# Mutating a minibinder against UPF0102 protein POREN0001_1676

The target is the UPF0102 protein POREN0001_1676 from *Porphyromonas*.

Target sequence: MAQHNDLGVLGERAAYRYLEQLKYKILDTNWSIDGKKEVDIFATDERELIVIEVKTRNEDYSVSPLSAVTRRKQANIISLTNAYIRLKGITLPIRFDVLTAVFHPFDQSFDIEYYKDAFRATVRKKY

Starting minibinder sequence: ESFREFVIRMLRELAENPTLENLRAAYREVRAERMRRRRAGEAADPAEDQRLVVFLGRRLAAGASPAAIARELQ

Here is the predicted structure of the unmutated complex.
């Protein structure tokens, strides 16, 4: 028997449904240049390019907004996003969000904890 | 009404007709109210609210009655 559904896959599907309920258009998923680092979701609401990091958690872990994405992961996401916008010719303003899909075993469902504008790309000073 | 008091009230109401269908509906309602309070800035202790949801889900999955869980939370 092939098992095609694991918690991570189910969490991603829950994230896609939630974003579609917000009327976001999903542009790409798991986008990468080198196969080593990737952006989970590029989406748009026609006003912004929305870059979303998805975290899947069981209900027994606390999800902290302050610790959702490490500084190193943020830098990777920003670098990949810069490549993406150049490749796709995107000129929209960019927003970085974090979405946590929290699994509840009792009824096998997800709650979505969505943090808009969770971190910002640092503007590089030339000094 | 505190979130803990809300959960206890929901469990007492649920105890009157604790079918599996009603257990699942009440569990969803508790989770929805937690999220509503958090989004509205009305959660005095969000970490405690999350621990209550986890506790509730585990006790229900273990077959504990709503009445027993309500007594444990008092």

All structures and outcomes here are computed predictions, untested by experiment.

## Round 1: R39→H

R39, on the binder's second helix, only grazes target Y18 and I112. R39→H is predicted to make the binder neither tighter nor looser than the starting sequence, which remains the working design. The histidine makes no lasting contact, and the arginine probably had little to lose in this setting.

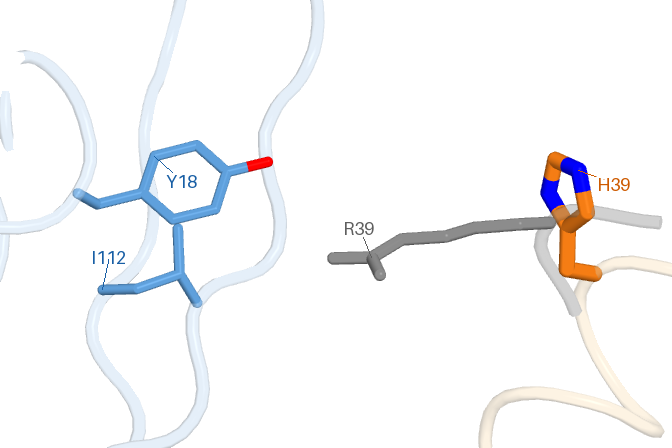
R39→H near target Y18 and I112, with the old side chain in gray, the new one in orange and target residues in blue. Dashes in these pictures mark polar contacts in a single prediction; the text follows the consensus of the predictions, so the two can differ.

## Round 2: R31→W

Binder R31, also on helix 2, packs against target H104 and D111, forms salt bridges with D107 and D111, and hydrogen-bonds to S109. In the prediction, R31→W appears to compromise binding, so it is dropped. The variant cannot be placed reliably on the target. A rigid, uncharged indole is presumably a poor substitute for a cation that reaches two aspartates.

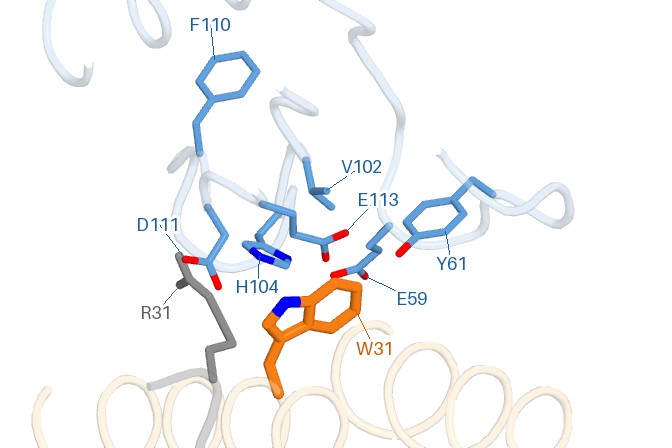
R31→W among target residues including E59, H104, D111 and E113.

## Round 3: R58→K

On helix 3, binder R58 forms a salt bridge with target D60. All told, the R58→K variant is expected to bind no differently, and arginine stays.

The lysine has no steady partner. Elsewhere, binder M35 shifts from target E113 to D111, binder R31 stops packing against D111, and binder R38 loses its hydrogen bond to target Y115. The D60 bridge seems dispensable, perhaps because lysine keeps a positive charge nearby.

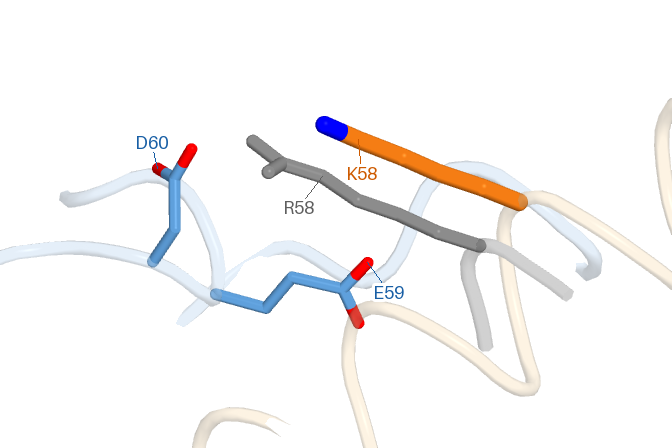
R58→K beside target E59 and D60.

## Round 4: R58→N

The same arginine, paired with target D60, now becomes asparagine. Predicted binding moves downward, and the mutation is set aside. No dependable arrangement of the complex emerges. Unlike lysine, asparagine is short and neutral, which suggests that charge or reach matters near the target's acidic E59 and D60.

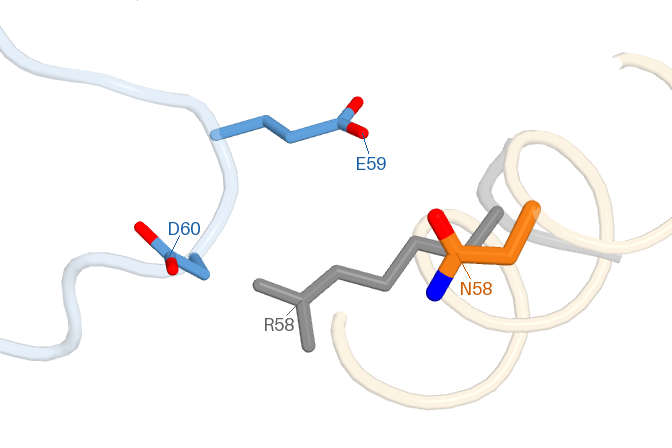
R58→N beside target E59 and D60.

## Round 5: G57→Y

Binder G57, on helix 3, just brushes target F106. With G57→Y, computed affinity worsens, so glycine is retained. The binding geometry is too uncertain to read, but one plausible explanation is that a large ring does not fit where the helix passes the target loop.

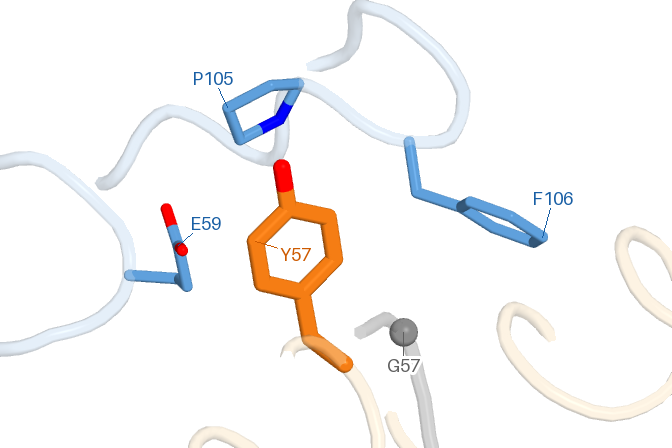
G57→Y with target E59, P105 and F106.

## Round 6: Q50→N

Binder Q50, on helix 3, hydrogen-bonds to the backbone of target Y61. Compared with the working design, the binder carrying Q50→N shows no change in predicted affinity and is not adopted. The shorter amide loses the hydrogen bond and rests against Y61 instead, apparently an even trade.

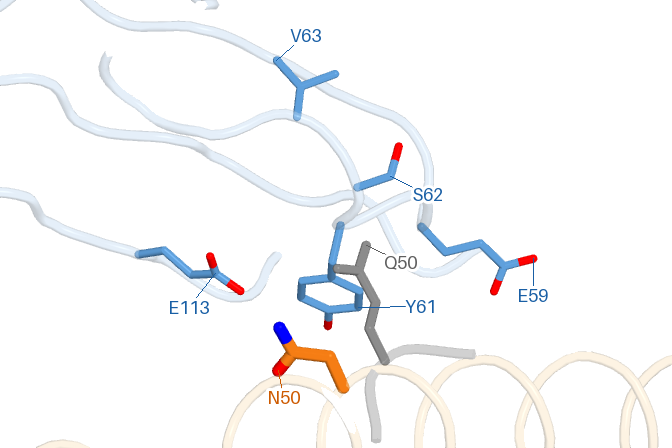
Q50→N with target E59, Y61, S62, V63 and E113.

## Round 7: L20→G and R31→A

On helix 2, binder L20 has no stable target contact, while R31 engages target H104, D107, S109 and D111. Together, L20→G and R31→A are predicted to make a looser binder, and neither is kept.

The variant has no well-defined position on the target. Alanine cannot supply arginine's polar interactions, and glycine may destabilize the helix. Either mutation, or both, could be responsible.

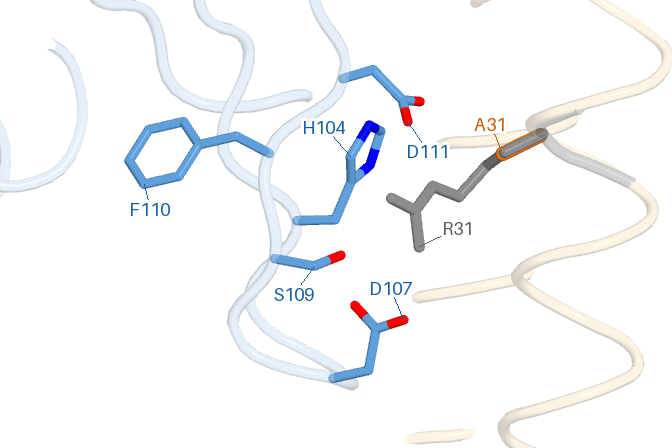
R31→A, with the variant laid onto the earlier design's pose, near target H104, D107, S109, F110 and D111.

## Round 8: Q50→S

Serine now replaces the glutamine that bonds to the backbone of target Y61. As modelled, Q50→S appears to be neutral, and glutamine stays.

Serine packs against Y61. Binder R58 switches its salt bridge from target D60 to E59, binder Y27 loses its hydrogen bond to E59, and binder V54 leaves D60. Taken with round 6, this suggests that position 50 tolerates smaller polar side chains.

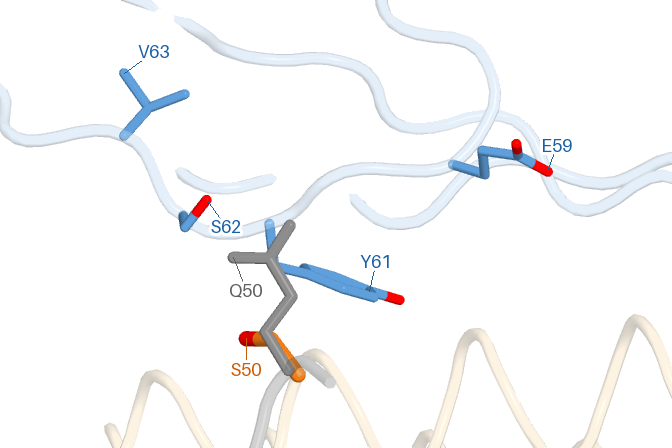
Q50→S with target E59, Y61, S62 and V63.

## Round 9: A61→L

Binder A61, on helix 3, makes only glancing contact with target F106. Overall, the A61→L variant is predicted to bind more strongly, and it becomes the working design. Leucine packs against F106. Its longer, branched side chain probably buries ring surface that alanine's methyl group can hardly reach.

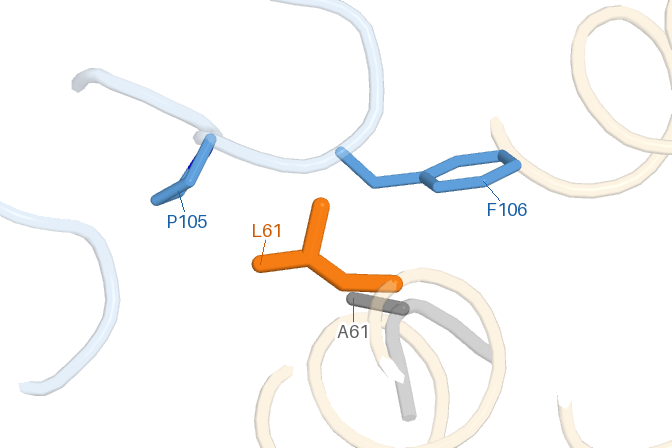
A61→L beside target P105 and F106.

## Round 10: R24→K and Y27→H

On helix 2, binder R24 lies against target F106. Binder Y27 packs against target H104, F106 and D107 and hydrogen-bonds to E59 and H104. With R24→K and Y27→H, predicted binding moves upward, and both join the working design.

K24 touches F106 and D107. H27 packs against H104 and F106 without tyrosine's hydrogen bonds. The smaller side chains may fit this surface more comfortably, but the contacts do not clearly explain the gain, and neither mutation can be credited alone.

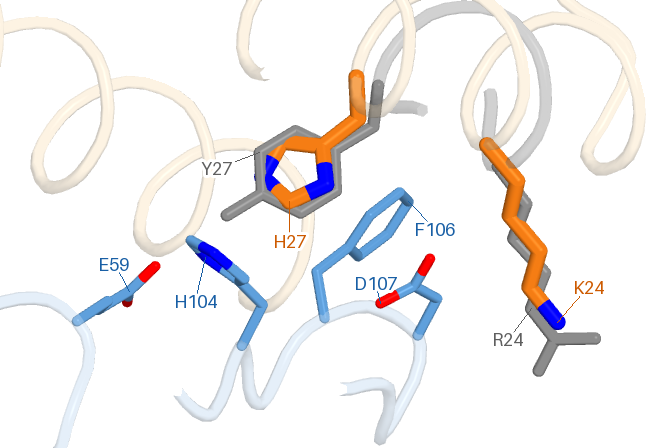
R24→K and Y27→H with target E59, H104, F106 and D107.

## Round 11: L23→Y and M35→A

In the working design, helix 2 residues L23 and M35 lean on target F106 and D111, respectively. With L23→Y and M35→A, computed affinity worsens sharply, and both are discarded.

The modelled complex is unreliable. Tyrosine may crowd F106, while alanine may give up useful packing, but this round cannot separate the two effects.

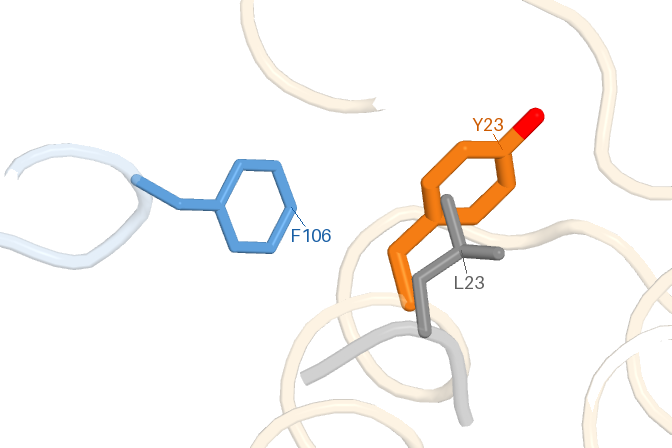
L23→Y beside target F106.

## Round 12: R58→M

Binder R58 still forms its salt bridge with target D60. Relative to the working design, the binder carrying R58→M shows a loss of predicted affinity, so arginine remains.

Methionine only skims target E59. It is long, like lysine, but uncharged, like asparagine. The three substitutions together suggest that positive charge matters more here than length alone or any particular salt bridge.

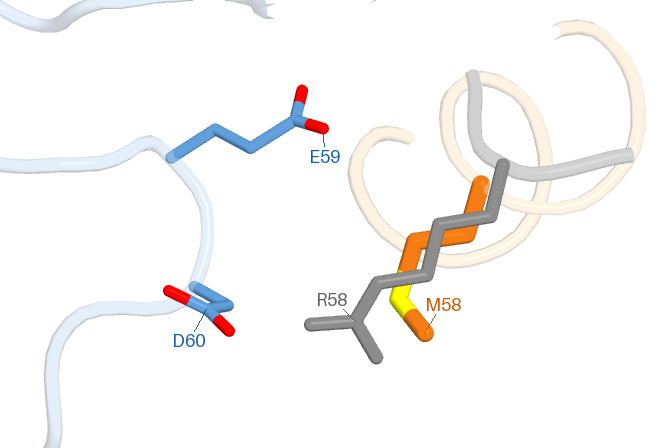
R58→M beside target E59 and D60.

## Round 13: K24→N

Binder K24 lies against target F106 and D107. K24→N is predicted to make a much looser binder and is rejected. No trustworthy binding mode is found. Lysine and the original arginine both offer a long stem for the ring and a positive tip near the aspartate, and asparagine probably suffers from having neither.

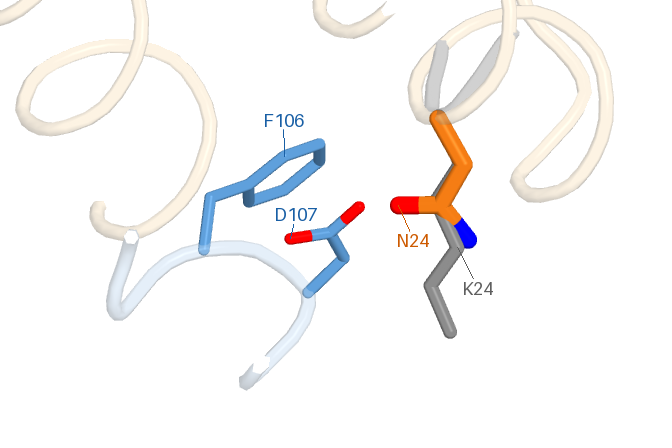
K24→N, with the variant laid onto the earlier design's pose, near target F106 and D107.

## Round 14: R31→H

Binder R31 continues to bridge target D107 and D111, hydrogen-bond to S109 and pack against H104. In the prediction, R31→H appears to compromise binding severely, so arginine is retained.

The variant's placement is uncertain. Histidine is shorter and mostly uncharged at neutral pH, so it is unlikely to serve both aspartates. Tryptophan and alanine also lack the charge, which points to a common cause.

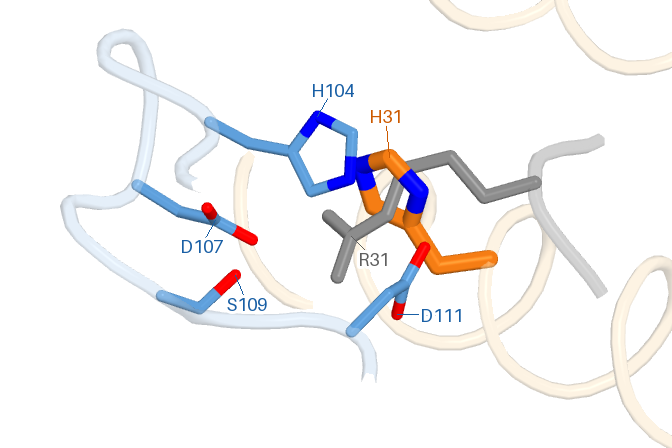
R31→H with target H104, D107, S109 and D111.

## Round 15: R34→M

Binder R34, on helix 2, forms a salt bridge with target E113. All told, the R34→M variant is expected to bind more strongly, and it becomes the working design.

Methionine itself has no persistent target contact. Binder R39 now pairs with E113, binder R38 hydrogen-bonds to target Y61, and binder Q50 packs against that tyrosine. The benefit may therefore be indirect: removing one arginine from a crowded positive patch could let its neighbors find better partners.

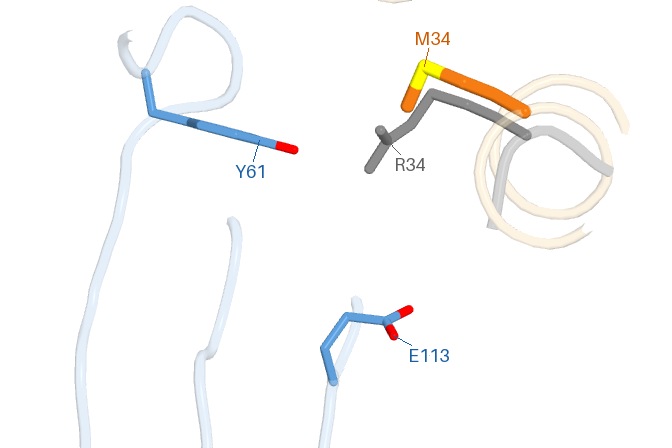
R34→M with target Y61 and E113.

## Round 16: L61→Y

Binder L61 sits against target F106. With L61→Y, predicted binding moves steeply downward, and leucine stays. The complex is too uncertain for contacts to be assigned. Since leucine outperforms both alanine and tyrosine, the site probably suits a medium-sized nonpolar group, with little room for a rigid, hydroxyl-bearing ring.

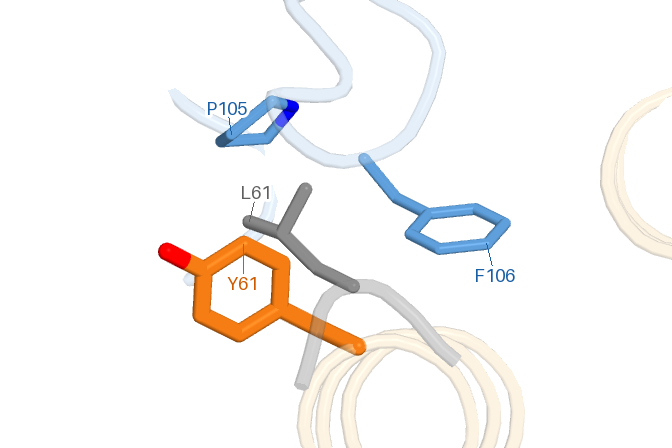
L61→Y beside target P105 and F106.

## What this target wants from a binder

The best design carries R24→K, Y27→H, R34→M and A61→L. It is predicted to bind far better than the start, and its interface is modelled with confidence.

Final sequence: ESFREFVIRMLRELAENPTLENLKAAHREVRAEMMRRRRAGEAADPAEDQRLVVFLGRRLLAGASPAAIARELQ

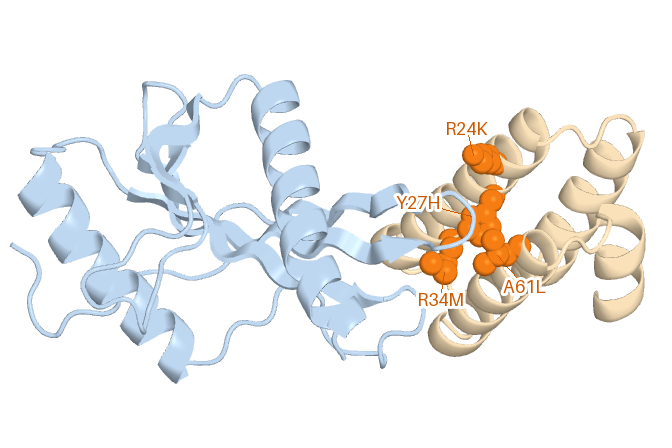
The final complex, with the target in pale blue, the binder in pale orange and side chains that differ from the start as orange spheres.

The predictions favor close packing around target F106, supplied by binder L23, K24, H27, L60 and L61. Position 61 does best with leucine, and position 24 with a long, positive side chain. Histidine at 27 is supported only in combination with K24.

They also favor well-placed positive charge. Binder position 31 calls for arginine, which reaches target H104, D107, S109 and D111. Position 58 accepts arginine or lysine near target E59 and D60, where binder V54 also packs. Around target E113 and Y61, contacted by binder M35, R38, R39 and Q50, there is more latitude: position 50 tolerates smaller polar residues, and methionine at 34 is preferred to a salt-bridging arginine.

The changes to avoid, by these predictions, are replacing binder R31, removing the charge at 58, putting a short neutral residue at 24, and introducing tyrosine at 57 or 61 beside target F106. The pairing of L23→Y with M35→A is also strongly disfavored.